The starting design is a 68-residue minibinder that lays its first helix against a mostly helical surface of its target, an ABM domain-containing protein from Bacteroidales.

Target: MKKIVFPLLLGLILMAGCTHKTQTGQDDTIVIKSDMEDERTGDELKIVAIMTIKPEAIKEILPIFQTLVQGSQEEDGCISYNLHQDISDSTKFVMLEEWKSQAAIDYHNNTEHFKTFKEASKGMIERSEVSILKLVY

Starting design: QKEQLKRKLRVLLVQKEIRKKRKEKMQQRMQQQGGSQQQQQQQLYNSLYEDDEALDEQIEEVRRQLAQ

Predicted complex (target, then binder):
């Protein structure tokens, strides 16, 4: 059996769903579908979730995070959802999220991928801080 | 222990469901696009199918460990 398993392809598909509105130098023409789907209502919210992971749990929690990210990116109310690691502190992770509305966040909190993350990550996170933010400028 | 394996199994099963939903969405997009775009989407679909085989192997291994 061939063991070519790369999450890279998964990331491409997820990024196309959430990042399709970014215009790369590869395409000089306006993408009509992207323009039609970039309507903002003013109800959008950003989330910054900062998590300090126990050093011994980092290797184990990464695939758990991956499932959460991929599931969240498939939600209709998700504008973007990406995990980041601090470049100076390998235990510090930040989820940067954008949602269409508070209702989208409420839906997300009741998904199976969110509930599974909460259960599977038990004991792995030393602390977390969550900020829900509205655009000011 | 067994609780940790049960949690791992749940994550893998959720991942499998997410991949199934993505394949359904890709198939719908391929029906709408046609032409060379359809060929590119089919190639991406086939690559996701290869990932599913490795995922199924992981699921079966965890189930085997739980049955001990």
């Amino acid at each position: 059996m061939k063991k070519i398993v790369f999450p890279l392809l998964l990331g491409l598909i997820l990024m196309a769903g959430c990042t399709h509105k970014t215009q790369t130098g590869q395409d000089d023409t306006i993408v009509i579908k992207s323009d039609m789907e970039d309507e903002r209502t003013g109800d959008e919210l950003k989330i910054v979730a900062i998590m300090t992971i126990k050093p011994e749990a980092i290797k184990e929690i990464l695939p758990i995070f991956q499932t959460l990210v991929q599931g969240s990116q498939e939600e209709d109310g998700c504008i973007s959802y990406n995990l980041h690691q601090d470049i100076s502190d390998s235990t510090k992770f930040v989820m940067l999220e954008e949602w269409k509305s508070q209702a989208a966040i409420d839906y997300h909190n009741n998904t199976e991928h969110f509930k599974t993350f909460k259960e599977a990550s038990k004991g792995m996170i030393e602390r977390s801080e969550v900020s829900i933010l509205k655009l000011v400028y | 222990q067994k609780e940790q394996l049960k949690r791992k199994l749940r994550v893998l099963l959720v991942q499998k469901e997410i991949r199934k939903k993505r394949k359904e969405k890709m198939q719908q997009r391929m029906q709408q696009q046609g032409g060379s775009q359809q060929q590119q989407q089919q190639q991406l679909y086939n690559s996701l199918y290869e990932d599913d085989e490795a995922l199924d192997e992981q699921i079966e291994e965890v189930r085997r460990q739980l049955a001990q």

Along that helix, Arg7 and Arg10 form salt bridges with target Glu119 and Glu112, respectively. Binder Val11 and Val14 rest against target Thr67 and Thr116, while binder Gln15 and Ile18 meet target Gln70. Farther along, binder Arg22 and Lys25 pair with target Glu74. Every structure here, and every verdict on binding, is computed rather than measured.

## Mutant 1

Q: Would L48D with E53D hurt how this binder sticks to the target?

A: No, the prediction shows no real effect. Both positions lie on the binder's second helix, without lasting target contact before or after. The pose shifts and binder Lys25 gains a salt bridge to target Asp76, but the starting design remains the running best.

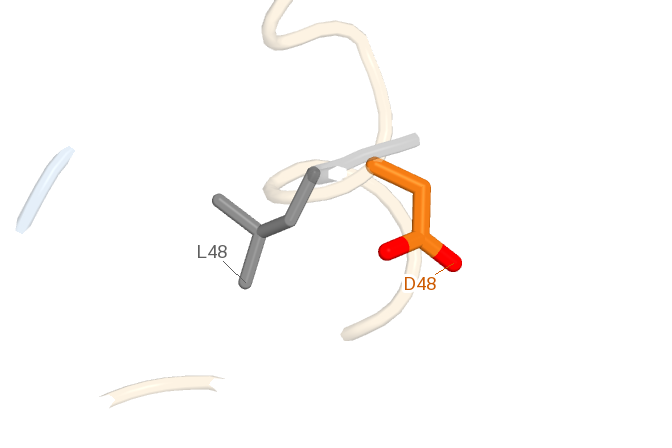
L48D, with no target residue near enough to draw; close-ups show old side chains gray, new ones orange and target residues blue. The close-ups each come from a single predicted structure, whose polar contacts are dashed; only those that persist from model to model count as bonds in the text.

## Mutant 2

Q: Is the R7Q, I18A mutant a poorer binder than the running best?

A: Yes, it is predicted to be far poorer, with no reliable placement. Glutamine lacks the charge that paired with target Glu119, and alanine offers less surface to target Gln70 and Gly71. Either loss could matter.

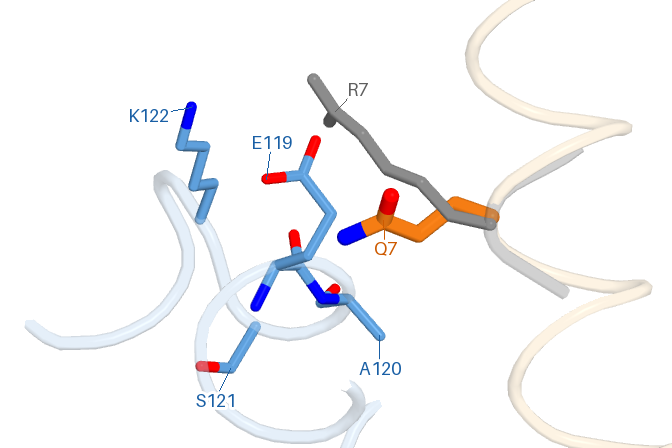
R7Q beside target Glu119, Ala120 and Lys122.

## Mutant 3

Q: Does V14H with E50S improve binding, or is it a liability?

A: It's a severe predicted liability, leaving the pose uncertain. Binder Val14 nestles among target Thr67, His113 and Thr116, where a histidine ring may be too large. Binder Glu50, on the second helix, has no steady contact to lose.

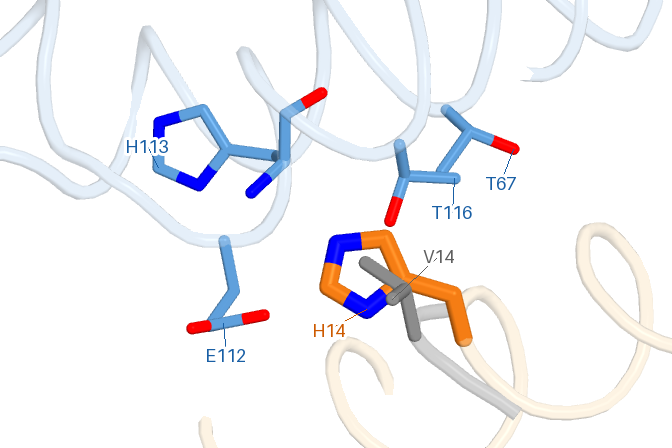
V14H among target Thr67, His113 and Thr116.

## Mutant 4

Q: Would R7K with E53Y hurt binding?

A: Yes, it's predicted to hurt badly, and no convincing pose emerges. Lysine keeps the charge that paired with target Glu119, and binder Glu53 lies outside the interface, so the contacts don't explain so large a drop.

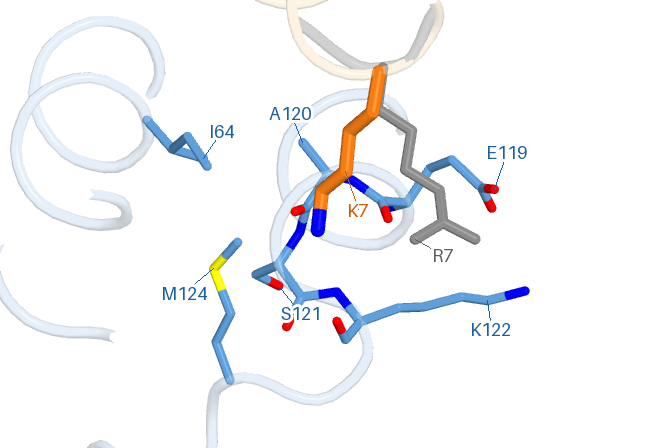
R7K near target Glu119, Ala120 and Met124.

## Mutant 5

Q: Is the R10L, V14T mutant a poorer binder?

A: No, it is a better binder in the model, and becomes the running best. Binder Leu10 gives up arginine's salt bridge to target Glu112 and hydrogen bond to Thr116, lying instead against Thr116 and Glu119. Binder Thr14, shaped like valine, keeps the old packing and adds its own hydrogen bond to target Thr116. The pose shifts, and binder Gln15 loses its bond to target Gln70. Either substitution could be responsible for the gain.

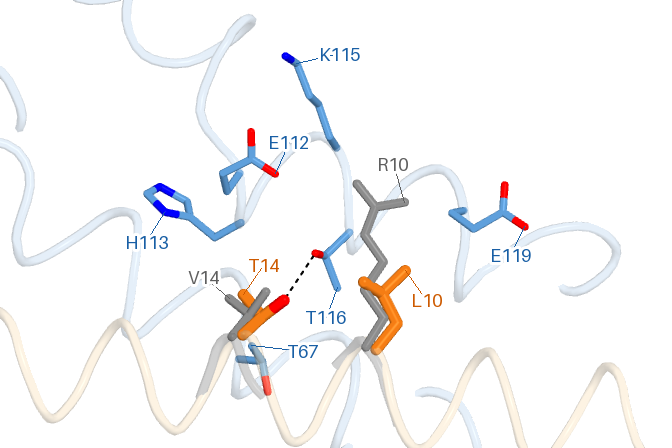
R10L and V14T with target Thr67, Glu112, Thr116 and Glu119.

## Mutant 6

Q: Do L10E, V11K, R22Y and K25F improve binding, or are they a liability?

A: They're a major predicted liability, with no dependable pose. The aromatic rings cannot replace the salt bridges to target Glu74 and Asp76, and two hydrophobic packing residues become charged. The blame may be shared.

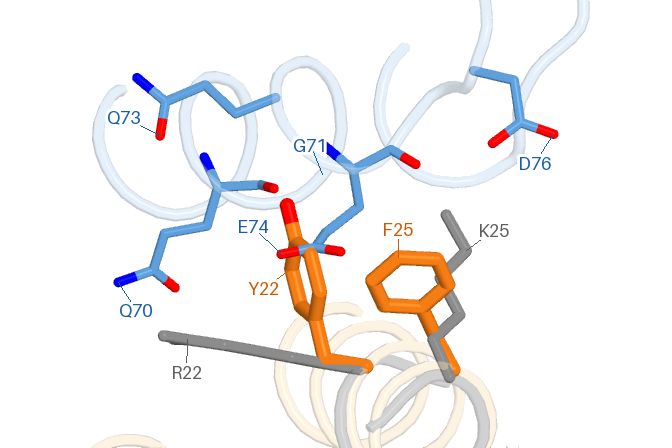
R22Y and K25F near target Gln70, Glu74 and Asp76.

## Mutant 7

Q: Would T14V with K25I weaken the binder's hold?

A: Yes, greatly, according to the model, which cannot settle on a pose. Valine forfeits the hydrogen bond to target Thr116 but served in the starting design, so suspicion leans toward losing lysine's salt bridges to target Glu74 and Asp76.

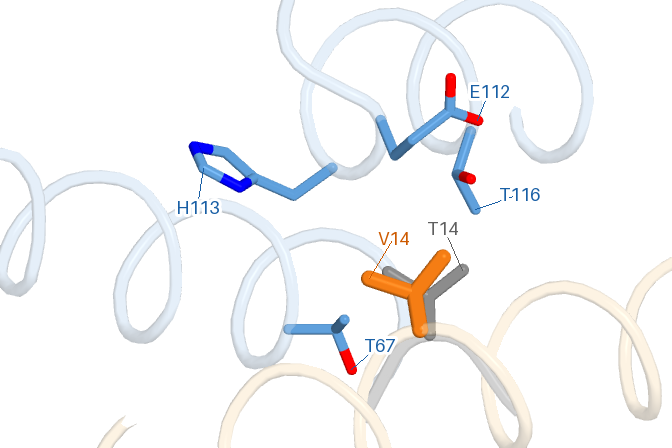
T14V among target Thr67, His113 and Thr116.

## Mutant 8

Q: Is the R7K, E17K, I18V, Q38R mutant a poorer binder?

A: No, it is predicted to be equivalent, and is not kept. In a shifted pose, binder Lys17 gains a salt bridge to target Glu112, and binder Val18 still covers target Gln70 and Gly71. However, binder Lys7 only grazes the surface and Val11 leaves target Thr67, so gains and losses may cancel. The binder's loop position 38 stays uninvolved.

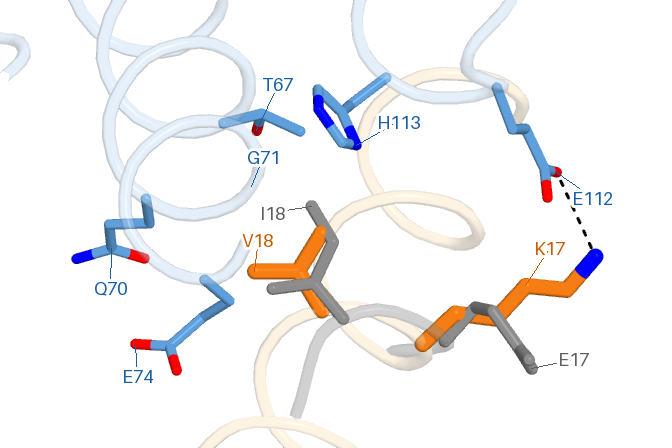
I18V and E17K with target Gln70, Gly71 and Glu112.

## Mutant 9

Q: Do Q1S, R19N, L44E and E57A help binding, or hinder it?

A: They improve predicted binding, and all four join the running best. None of these positions holds a steady target contact before or after. Binder Arg7 newly leans on target Met124, but the contacts offer no direct explanation.

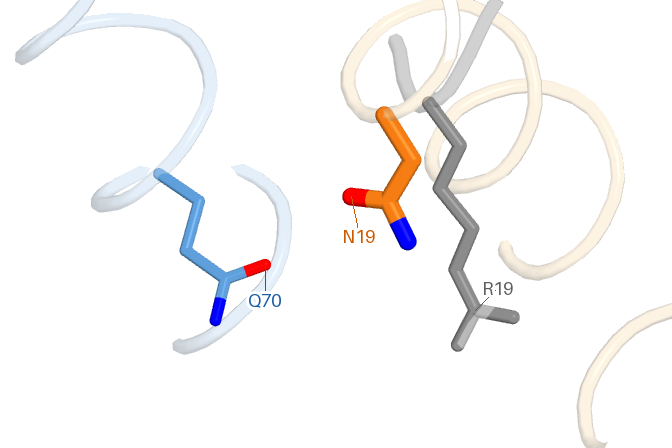
R19N near target Gln70.

## Mutant 10

Q: Would L10E with I18L hurt binding?

A: Yes, a large loss is predicted, with no trustworthy pose. Glutamate puts a negative charge where leucine lay against target Glu119, probably causing repulsion. Leucine at binder position 18 branches differently from isoleucine and may also fit poorly over target Gly71.

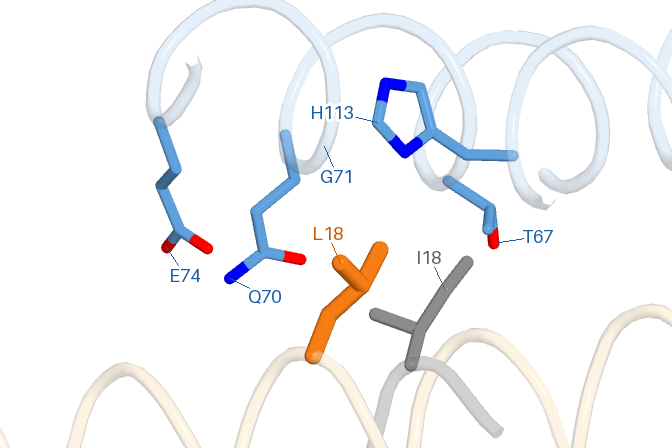
I18L beside target Gln70, Gly71 and Glu74.

## Mutant 11

Q: Is the R7Q, L10D, E17D, Q37M mutant a poorer binder?

A: Yes, it is computed to be poorer. Binder Gln7 still touches target Ala120, but loses the salt bridge to Glu60 and the Met124 contact that arginine makes in the running best. Binder Asp10 merely brushes target Thr116. Binder positions 17 and 37 stay off the target, which points toward the first two substitutions.

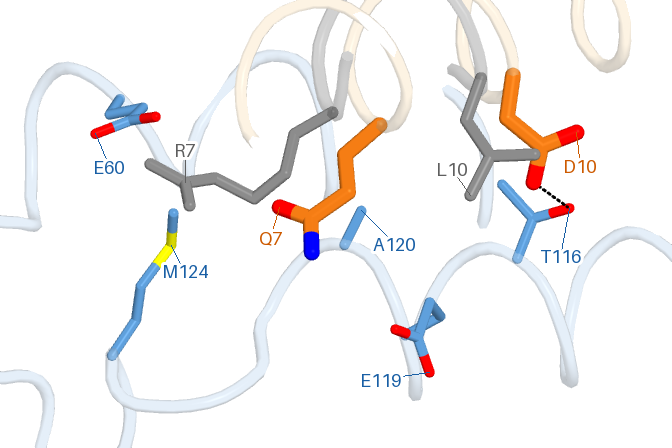
R7Q and L10D with target Glu60, Thr116, Glu119 and Ala120.

## Mutant 12

Q: Are R7Q, E17F, I18F and R22L an improvement or a liability?

A: They're a serious predicted liability, and the binder's placement becomes unclear. The arginines that paired with target Glu60 and Glu74 are gone, and a phenyl ring may crowd target Gly71.

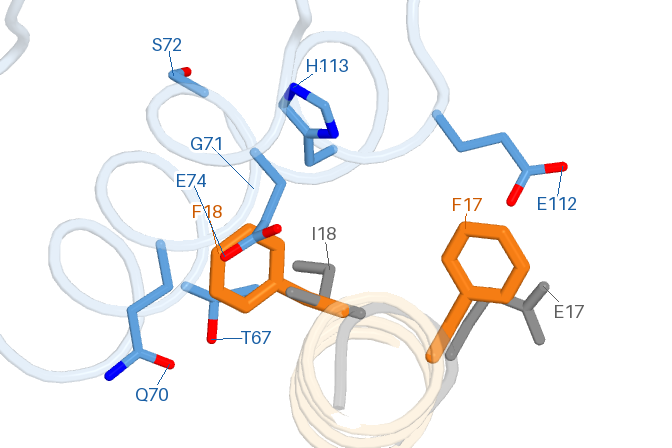
I18F and E17F near target Gln70, Gly71 and Glu112.

## Mutant 13

Q: Would Q4A with R7K hurt how the binder sticks?

A: No, little effect is expected, and the running best stands. Binder Gln4 only skimmed target Glu60. Binder Lys7 loses arginine's contacts with target Glu60 and Met124 but keeps Ala120 and hydrogen-bonds to the Lys122 backbone, which may compensate.

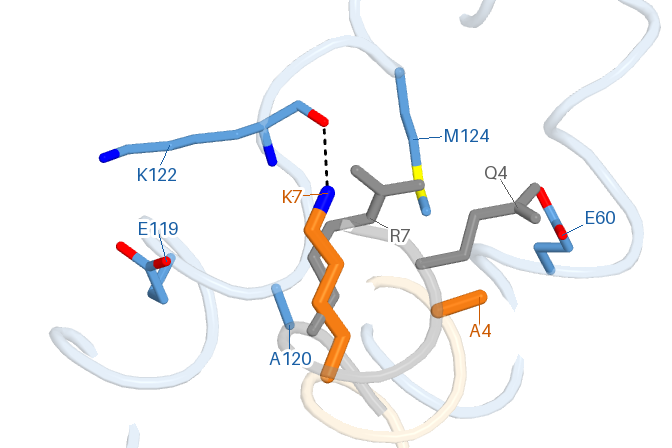
R7K and Q4A with target Glu60, Ala120 and Lys122.

## Mutant 14

Q: Is the V11F, Q33Y mutant a poorer binder?

A: Yes, far poorer in the prediction, with no credible pose. Binder Val11 sits against target Ile64 and Thr67, where phenylalanine probably lacks room. Binder Gln33 has no lasting contact, making it the less likely cause.

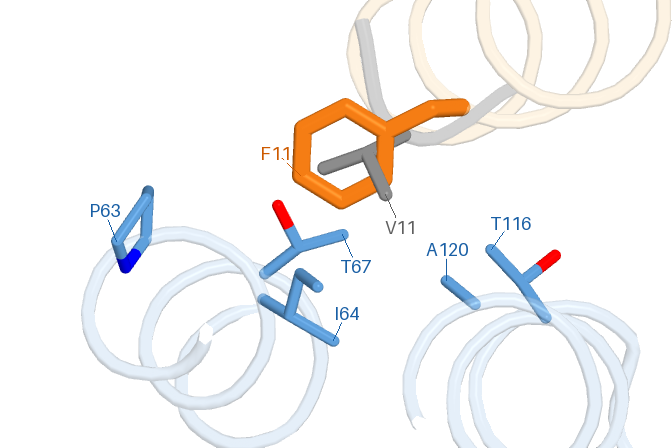
V11F among target Pro63, Ile64 and Thr67.

## Mutant 15

Q: Does L10V with Q15I improve binding, or is it a liability?

A: It's a heavy liability in the model, and the pose is unresolved. Isoleucine cannot make glutamine's hydrogen bonds to target Thr67 and Gln70, both present in the running best, and valine may fall short of target Thr116 and Glu119.

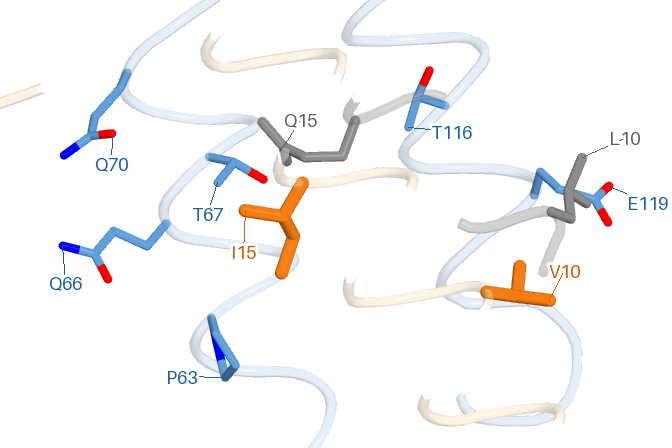
Q15I and L10V with target Thr67, Gln70, Thr116 and Glu119.

## Mutant 16

Q: Would R7L with I18S hurt binding?

A: Yes, it's predicted to hurt greatly, leaving no reliable pose. Leucine cannot form a salt bridge with target Glu60, and the small, polar serine probably covers target Gly71 poorly.

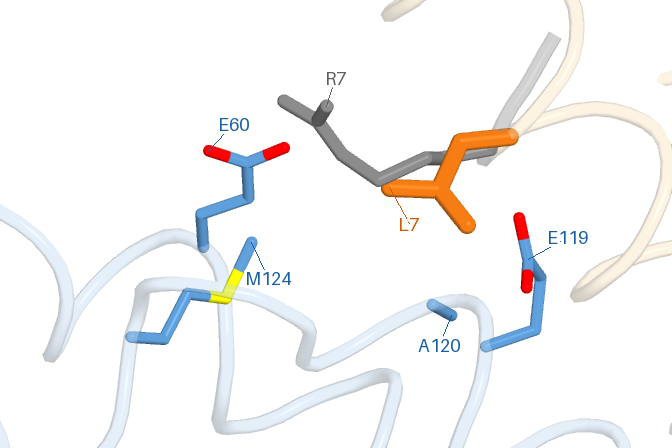
R7L near target Glu60, Ala120 and Met124.

## Mutant 17

Q: Is the T14F, K25N mutant a poorer binder?

A: Yes, it is modelled as much poorer, without a clear placement. Phenylalanine removes the hydrogen bond to target Thr116 and likely overfills that site, while neutral asparagine gives up the salt bridge to target Glu74.

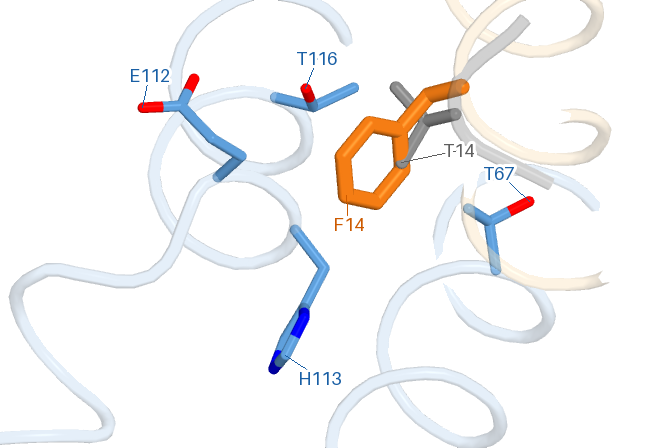
T14F among target Thr67, His113 and Thr116.

## Mutant 18

Q: Do L10T, V11W, T14H and Q33K help binding, or hinder it?

A: They hinder predicted binding severely, and no firm pose appears. Three central packing residues change together: threonine shortens the reach toward target Glu119, and two rings probably crowd target Thr67 and Thr116.

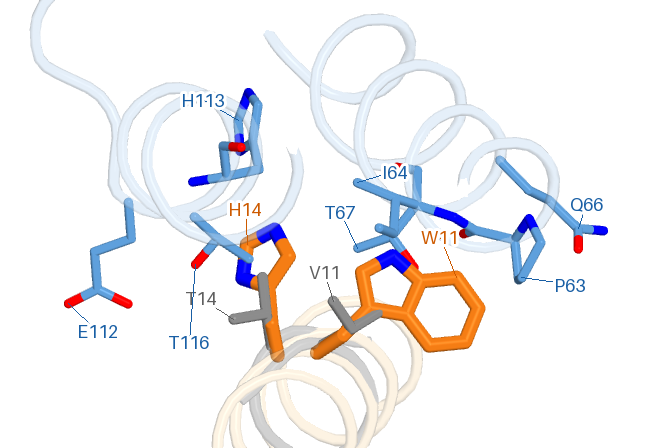
V11W and T14H with target Ile64, Thr67, His113 and Thr116.

## Mutant 19

Q: Would V11N with I18V hurt how the binder sticks?

A: No, it is actually predicted to help, and both substitutions are kept. Binder Asn11 retains valine's packing against target Ile64 and Thr67, reaches Thr116, and hydrogen-bonds to Thr67 and the Pro63 backbone. Binder Val18 touches target Gln70 as well as Gly71. As the pose shifts, binder Arg7 trades target Glu60 and Met124 for Glu119 and Lys122, and binder Arg22 bonds to target Gln70. Asparagine's hydrogen bonds plausibly contribute, though neither substitution is tested alone.

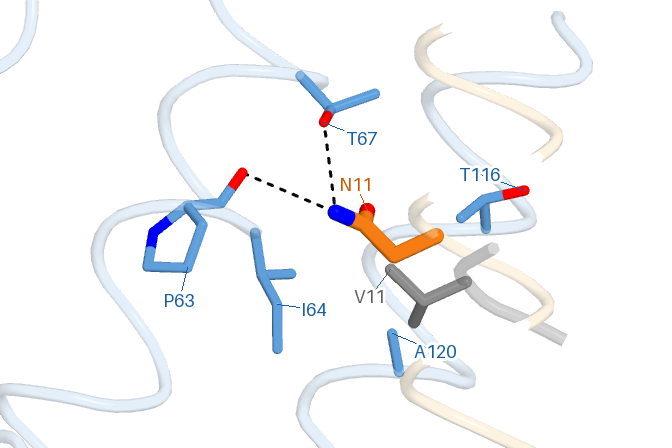
V11N among target Pro63, Ile64, Thr67 and Thr116.

## What the target wants

The best design overall carries R10L and V14T, then Q1S, R19N, L44E and E57A, and finally V11N and I18V. It is predicted to bind far better than the start, with a confidently modelled interface.

Final design: SKEQLKRKLLNLLTQKEVNKKRKEKMQQRMQQQGGSQQQQQQQEYNSLYEDDEALDAQIEEVRRQLAQ

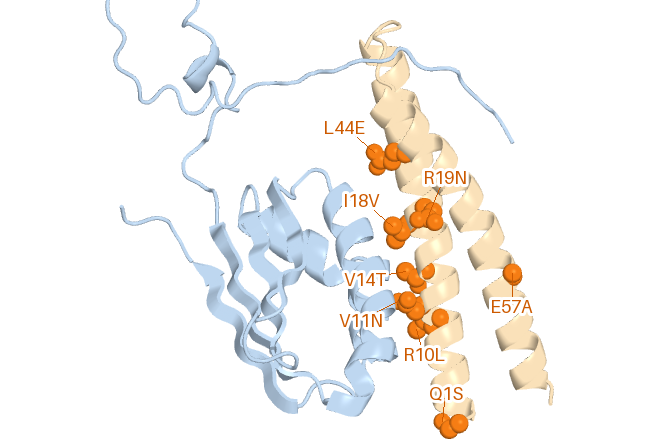
The final complex, with the target pale blue, the binder pale orange and side chains that differ from the start as orange spheres.

The predictions favor a helix face with compact residues in the middle and positive charges at both ends. In the middle, binder Asn11 and Thr14 combine packing with hydrogen bonds to target Thr67 and Thr116, and binder Gln15 bonds to target Thr67 and Gln70. Flanking them, leucine suits binder position 10, against target Thr116 and Glu119, and valine or isoleucine suits position 18, over target Gly71.

At one end, binder position 7 favors arginine near target Glu119, with lysine tolerated in some combinations. At the other, binder Arg22 and Lys25 meet target Gln70, Glu74 and Asp76.

The predictions disfavor rings at binder positions 11, 14 and 18, acidic or short residues at 10, very small ones at 18, a hydrophobic residue at 15, and loss of charge at 7, 22 or 25. Because every mutant combines substitutions, each of these preferences is an inference.